# Nanobody contacts on a MerR family regulator

The nanobody studied here covers a surface of helices and adjoining loops on a MerR family transcriptional regulator from Dermacoccaceae. Part of this surface is nonpolar, and part is rich in charged side chains. The structures are predictions, and every judgement of binding comes from computation on them rather than from measurement.

Target sequence: MSGIQHRTIADVVPVFGVSTKTIRNYIKQGIIPQPPVVTYGLRDVSVFPDDYIEESKRRLRERRNGTDGDG

Starting nanobody: EVQLVESGGGLVQPGGSLRLSCAASGGTLSDGVAGWFRQAPGKEREFVAAIDWILESTAYADSVKGRFTISADNSKNTAYLQMNSLKPEDTAVYYCAKLRGNRYDDWGQGTLVTVSS

Here is the predicted structure of the unmutated complex.
Amino acid sequence: MSGIQHRTIADVVPVFGVSTKTIRNYIKQGIIPQPPVVTYGLRDVSVFPDDYIEESKRRLRERRNGTDGDG
Amino acid sequence: EVQLVESGGGLVQPGGSLRLSCAASGGTLSDGVAGWFRQAPGKEREFVAAIDWILESTAYADSVKGRFTISADNSKNTAYLQMNSLKPEDTAVYYCAKLRGNRYDDWGQGTLVTVSS
């Protein structure tokens, strides 16, 4: 029986093309959403499933392409 | 899909430098993220460096930080990896790859870098 494998922040550095520091800054600034959290014993770990990655990249691309209609 | 061709590999002494190139055709590198990976004999392929052309940002594996620099030339549809202060543990086949969605699906054939005295 296969379990669900979770990507952590380090696992998505090659996917986002930015450092973990930058990813944390994007989350802190609200540029990308808070990642889901999974509890492993006494620790909560932020995880980065495919749907989170897709939404985050959509937000970053839309922000980059312009916000002319945002006003 | 994008076709990727690496070049610039070779034999170099410890402490030396090499610059790898990744020329793309059949698609554009500058619409997302491109990366360099490497695979040493008997080991799994590992991440080396990535450049996000949209965000104009870079990321590096800890083992190469400060020694390797990824860059890009949009006019030539080409990414580069400048490797300085090379060590024997940098010996590997180096692959250029392009992110498609959330997976690296477009890969070059690789270029061998051997660091040996």

Residues are numbered sequentially along each chain, without an antibody numbering scheme. Each design mutates the nanobody and is compared with the parent sequence, the best so far. Its mutations are carried forward only if it improves on that parent.

## 1. A50P and S57N

In the binder's CDR2, Ala50 grazes target Pro14 and Gly17, and Ser57 hydrogen-bonds to the Gly17 backbone. With A50P and S57N, the binder is expected to bind the target less avidly. No reliable pose emerges. Proline could distort the backbone, or asparagine could misplace the hydrogen bond.

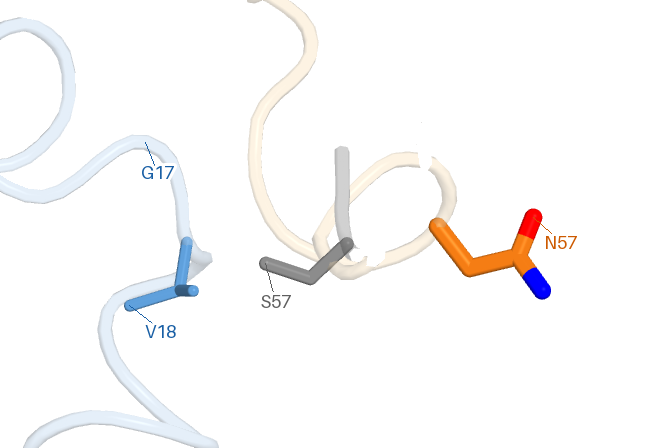
S57N overlaid on the parent's pose near target Gly17 and Val18, with the old side chain gray, the new one orange and target residues blue. In every panel, a dashed line is a polar contact in that particular model; the description keeps to bonds found in a majority of the models.

## 2. D52G and I54F

Binder Asp52 lightly brushes target Phe16, while Ile54 rests on target Arg61 and makes a backbone hydrogen bond to Arg64. The D52G/I54F variant's predicted grip is looser than before. Its placement is uncertain, perhaps because glycine loosens CDR2 or the ring fits poorly against the arginines.

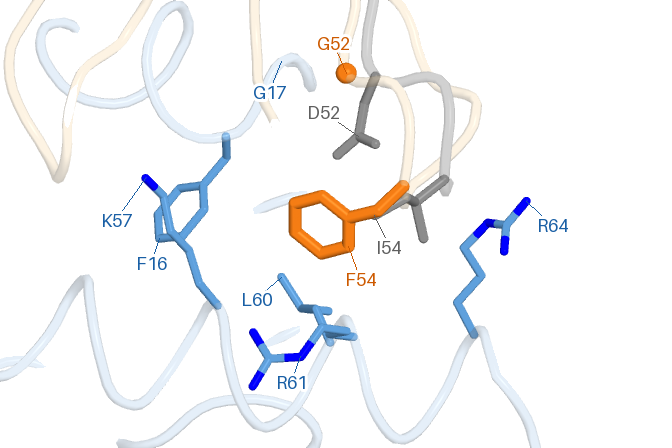
I54F and D52G near target Phe16, Lys57, Arg61 and Arg64.

## 3. D31Y and A59R

Asp31 in CDR1 has no consistent target contact, whereas Ala59 in CDR2 lies against target Gly17 and Val18. With D31Y and A59R, the binder is predicted to hold the target less firmly. The complex cannot be modelled with confidence. A long, charged arginine may not suit alanine's close contact, though Tyr31 could also contribute.

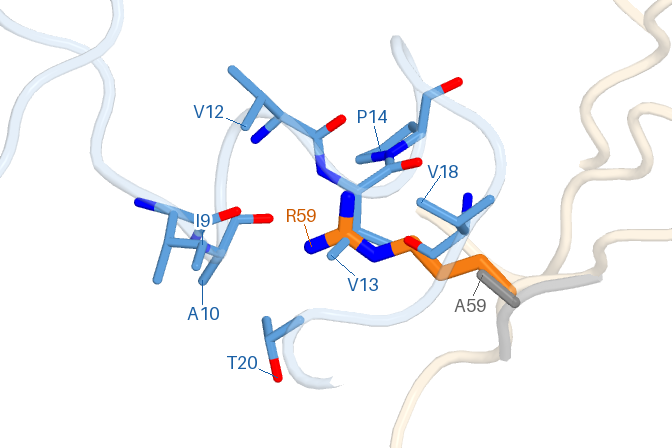
A59R overlaid on the parent's pose near target Val13, Pro14 and Val18.

## 4. V33N

Val33 in CDR1 makes only glancing contact with target Pro14 and Val15. With V33N, the binder is predicted to bind more avidly, and this design becomes the parent sequence. Asn33 hydrogen-bonds to the backbone of both residues, and binder Ala50 now settles against Pro14. The amide probably satisfies backbone carbonyls that valine's hydrocarbon side chain cannot.

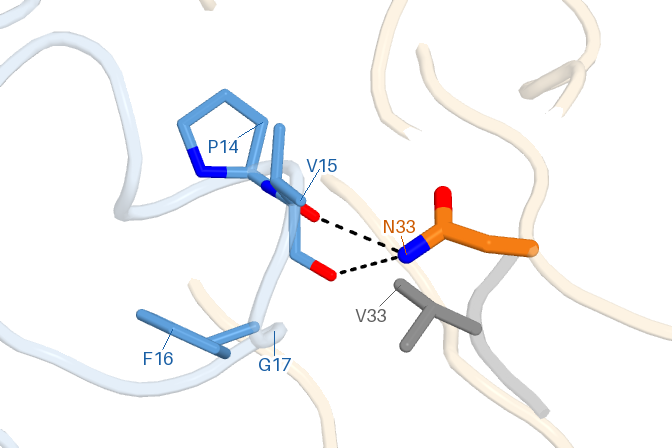
V33N beside target Pro14 and Val15.

## 5. G101F

Gly101 in CDR3 makes a backbone hydrogen bond to target Lys57. The G101F variant's computed grip is about as tight as before, so the parent stays. Phe101 finds no lasting partner, and binder Arg103 stops leaning on target Arg7. Both lost contacts appear dispensable.

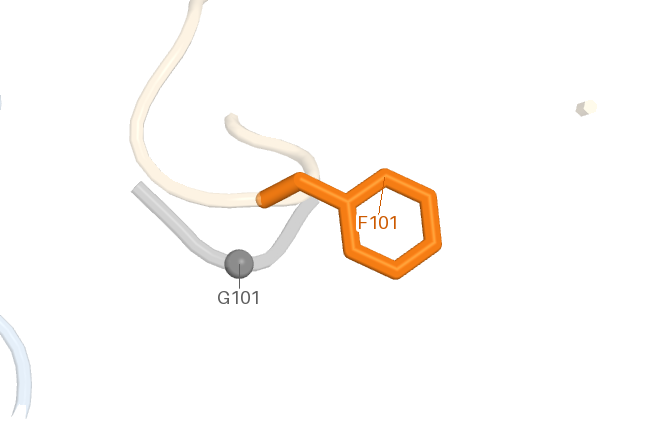
G101F, with no target residue close enough to be drawn.

## 6. L55Y and A59F

Binder Leu55 lies against target Leu60, and Ala59 against target Gly17 and Val18. With L55Y and A59F, the modelled binder holds the target far less firmly. No dependable arrangement is found. Both mutations preserve some nonpolar character but add bulk, so crowding at either site is plausible.

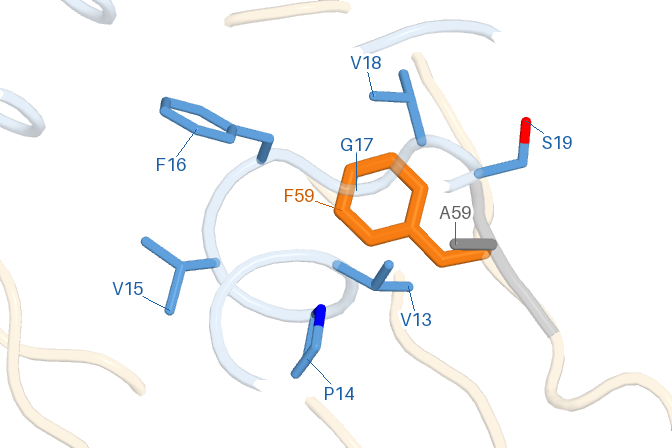
A59F overlaid on the parent's pose near target Gly17 and Val18.

## 7. S57H and Y104F

Binder Ser57 hydrogen-bonds to the backbone of target Gly17. Tyr104 in CDR3 both rests on target Pro14 and hydrogen-bonds to its backbone. With S57H and Y104F, the binder is expected to bind less avidly. His57 now touches Val18, and Phe104 lies against Pro14 and Val15, but both hydrogen bonds disappear. The extra packing apparently cannot make up for the two lost hydroxyls, whose separate costs are unknown.

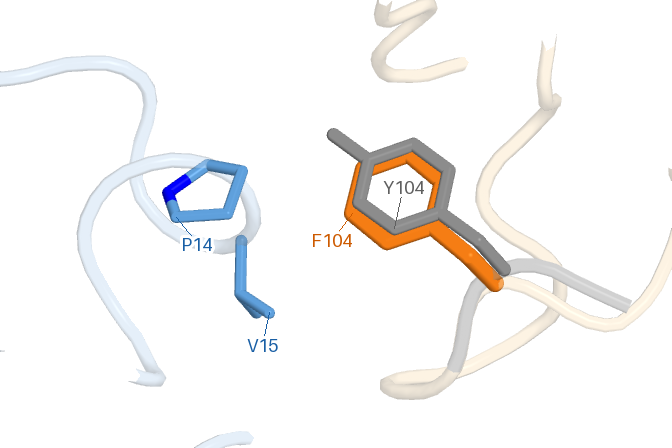
Y104F beside target Pro14 and Val15.

## 8. R103I

Arg103 in CDR3 forms a salt bridge with target Asp50 and lies against target Arg7 despite their like charges. The R103I variant's predicted grip is looser than before. Its position on the target is unresolved. Isoleucine removes the repulsion but cannot pair with Asp50, which suggests that the salt bridge matters more.

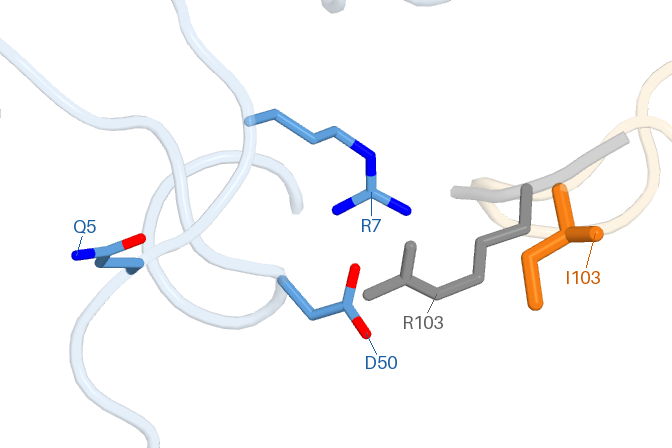
R103I near target Gln5, Arg7 and Asp50.

## 9. E56F

Glu56 in CDR2 rests against target Arg64 and forms a salt bridge with it. With E56F, the binder is computed to hold the target about as firmly, and the mutation is not kept. Phe56 still lies against Arg64. This salt bridge seems to add little, perhaps because water competes for the charges.

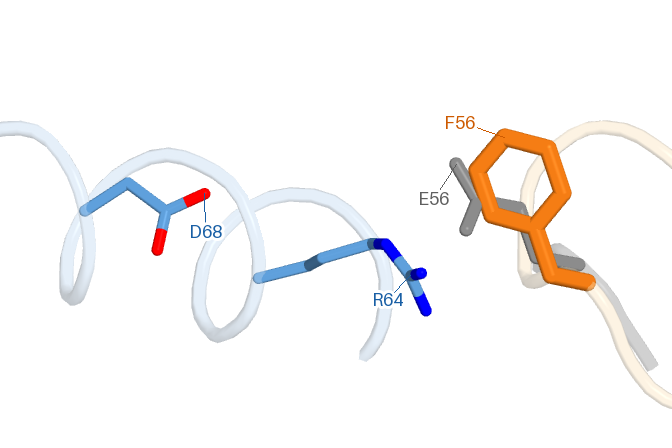
E56F near target Arg64 and Asp68.

## 10. N33I and A59G

Binder Asn33 hydrogen-bonds to the backbone of target Pro14 and Val15, while Ala59 contacts target Gly17 and Val18. With N33I and A59G, the binder is predicted to bind far less avidly. No convincing pose results. Isoleucine has no side-chain hydrogen-bond donor and glycine lacks alanine's methyl group, so two neighbouring contacts probably suffer together.

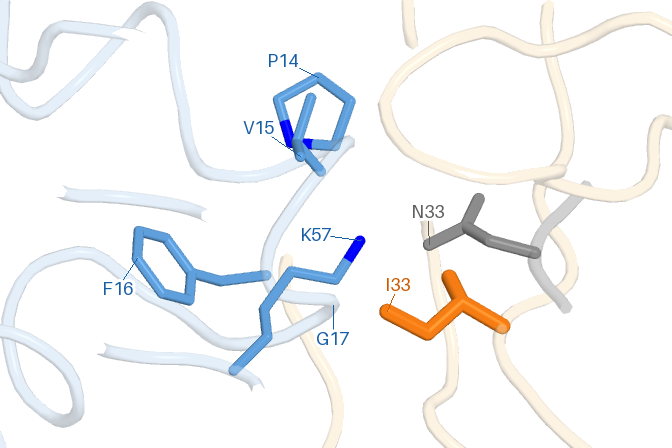
N33I near target Pro14, Val15 and Lys57.

## 11. L99R

Leu99 in CDR3 makes a nonpolar contact with target Val15. The L99R variant's modelled grip is far looser than before. The binder has no well-defined placement. Arginine would bring a positive charge against a hydrophobic side chain and close to target Lys57, which likely explains the loss.

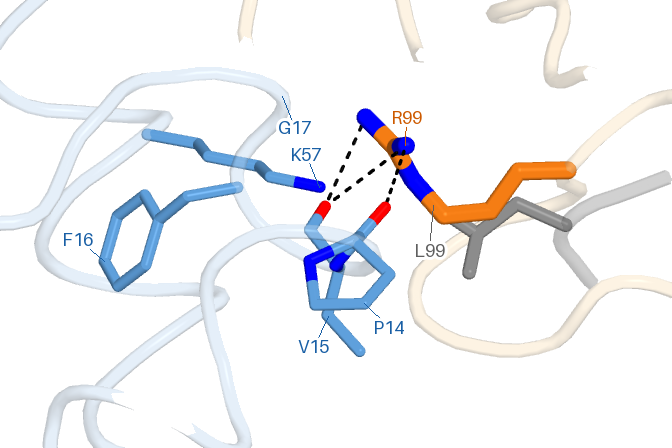
L99R near target Val15 and Lys57.

## 12. N102F

Asn102 in CDR3 hydrogen-bonds through its own backbone to target Arg7, bonds to the backbone of target Asp50, and touches target Ile53. With N102F, the binder is predicted to hold the target less firmly. Phe102 keeps the Arg7 bond and lies across Asp50, Ile53 and Glu54, but loses the Asp50 bond. A large ring may be poorly suited to the space between two acidic residues.

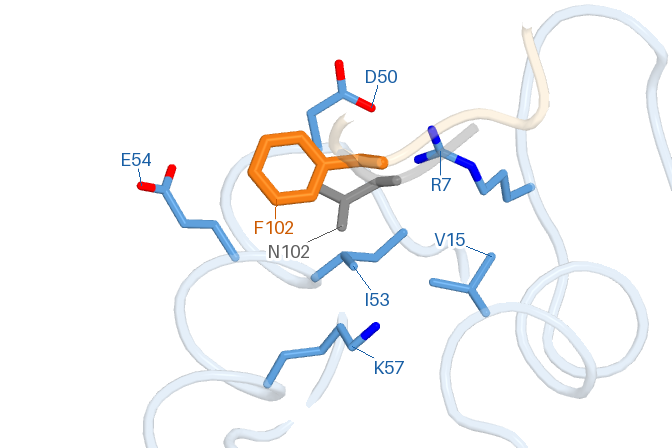
N102F near target Arg7, Asp50, Ile53 and Glu54.

## 13. N33R and R103Y

Binder Asn33 bonds to the target backbone at Pro14 and Val15, and Arg103 pairs with target Asp50 beside Arg7. With N33R and R103Y, the binder is expected to bind far less avidly. The prediction settles on no trustworthy pose. Arginine is probably too long to reproduce asparagine's bonds, and tyrosine cannot form the salt bridge.

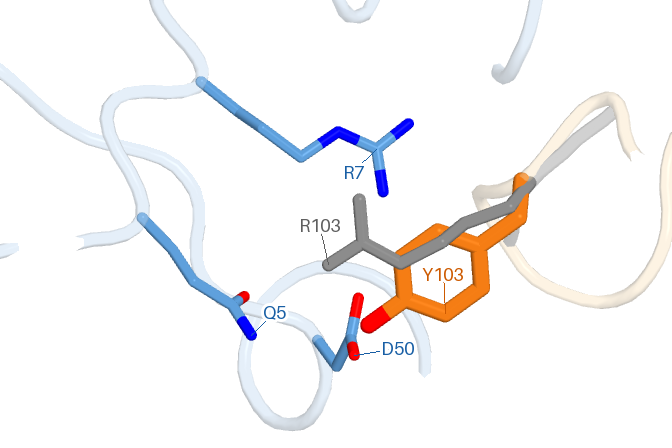
R103Y overlaid on the parent's pose near target Arg7 and Asp50.

## 14. E56R and N102P

Binder Glu56 pairs with target Arg64, while Asn102 contacts target Arg7, Asp50 and Ile53. The E56R/N102P variant's predicted grip is tighter than before, and both mutations enter the parent sequence. Arg56 lies against Arg64 despite the like charge, and binder Leu99 gains contact with target Lys57. Pro102 keeps the backbone bond to Arg7 and rests on Asp50, Ile53 and Glu54.

Phe102 has the same partners, so these contacts alone do not explain the gain. Proline's compact ring may fit better or stiffen CDR3, but its effect cannot be separated from that of E56R.

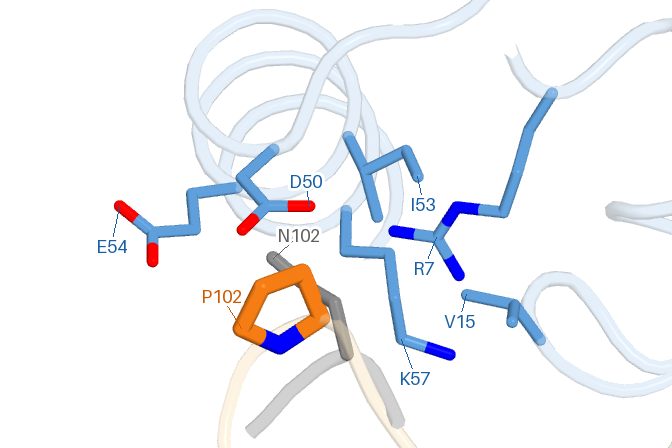
N102P near target Arg7, Asp50, Ile53 and Glu54.

## 15. N33Q and P102N

Binder Asn33 now hydrogen-bonds to target Lys57 as well as the Pro14 and Val15 backbone, and Pro102 sits against target Asp50, Ile53 and Glu54. With N33Q and P102N, the modelled binder holds the target far less firmly. Its pose is doubtful. Earlier parents accommodate Asn102, so glutamine's extra methylene may be displacing the amide, although losing proline could also matter.

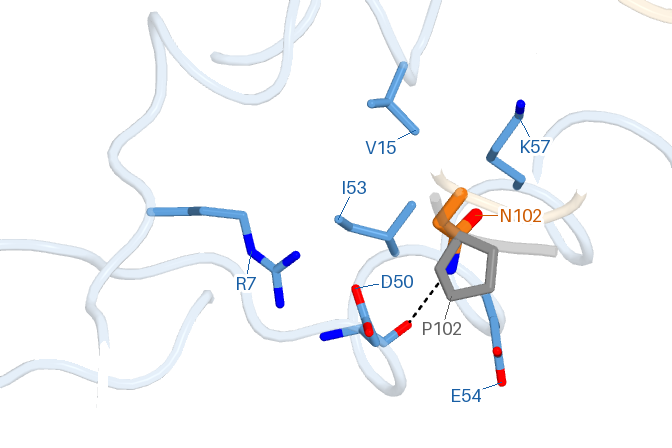
P102N near target Arg7, Asp50, Ile53 and Glu54.

## 16. W53L and S57T

In CDR2, Trp53 has no persistent target contact, and Ser57 hydrogen-bonds to the backbone of target Gly17. With W53L and S57T, the binder is expected to bind more avidly, and both are carried forward. Leu53 likewise makes no regular contact. Thr57 retains the hydrogen bond and adds packing against target Val18. Combining a hydroxyl with a methyl group plausibly helps, though an indirect effect of W53L remains possible.

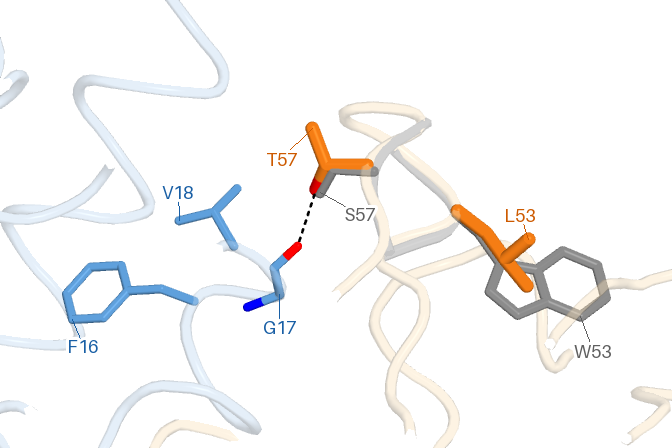
S57T and W53L near target Phe16, Gly17 and Val18.

## 17. L55I and T57I

Binder Leu55 now lies against target Leu60, Arg61 and Arg64, while Thr57 engages target Gly17 and Val18. The L55I/T57I variant's computed grip is far looser than before. No credible complex forms in the model. Ile57 lacks the hydroxyl that bonds to Gly17, and Ile55 branches closer to the backbone than leucine, possibly spoiling its fit.

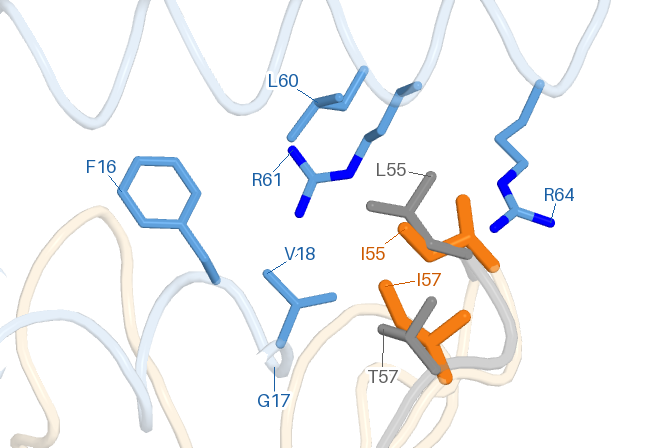
L55I and T57I near target Gly17, Val18, Leu60, Arg61 and Arg64.

## 18. A50L and R103S

Binder Ala50 rests on target Pro14, and Arg103 pairs with target Asp50. With A50L and R103S, the binder is predicted to hold the target far less firmly. Its docking is uncertain. Serine gives up the salt bridge, and leucine may crowd Pro14.

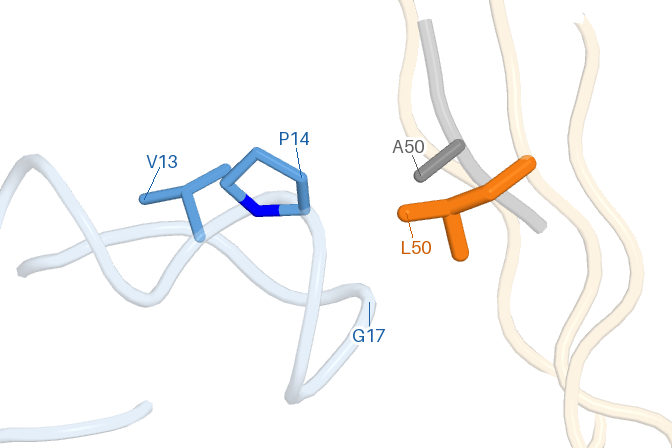
A50L near target Val13, Pro14 and Gly17.

## What the target asks of a binder

Design 16 is the best overall, carrying V33N, W53L, E56R, S57T and N102P. It has a confidently modelled interface and is predicted to bind far better than the starting nanobody.

Final nanobody: EVQLVESGGGLVQPGGSLRLSCAASGGTLSDGNAGWFRQAPGKEREFVAAIDLILRTTAYADSVKGRFTISADNSKNTAYLQMNSLKPEDTAVYYCAKLRGPRYDDWGQGTLVTVSS

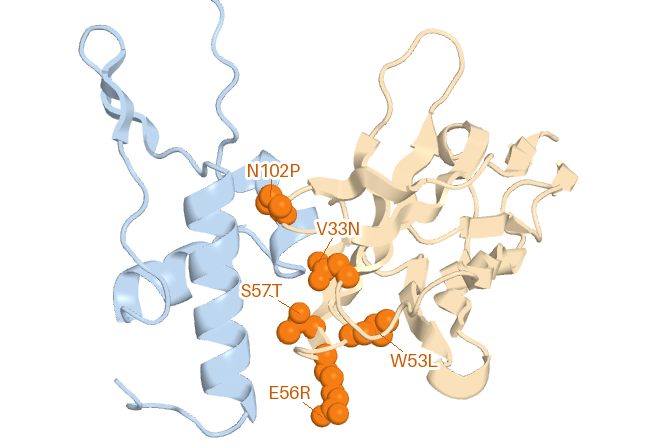
The final complex, with the target pale blue, the binder pale orange and side chains that differ from the start as orange spheres.

Along target Val13 to Val18, the predictions favor hydrogen bonds to the backbone surrounded by close nonpolar packing. Binder Asn33, Thr57 and Tyr104 supply the side-chain bonds. Leu99 covers target Val15, framework Phe37 and Phe47 meet target Pro14, and the small Ala50 and Ala59 complete the fit.

On the charged part of the surface, they favor binder Arg103 paired with target Asp50 and a compact Pro102 against target Ile53. Binder Ile54 and Leu55 provide aliphatic contact around target Leu60, Arg61 and Arg64, and Asp52 pairs with target Lys57. Binder position 56 tolerates varied chemistry, and a ring at 101 brings no predicted benefit.

The clearest changes to avoid, each tested alone, are arginine at binder position 99, phenylalanine at 102 and isoleucine in place of Arg103. With less certainty, because the mutations come in pairs, the predictions also disfavor replacing Asn33, enlarging Ala50 or Ala59, and removing the hydroxyls at 57 and 104.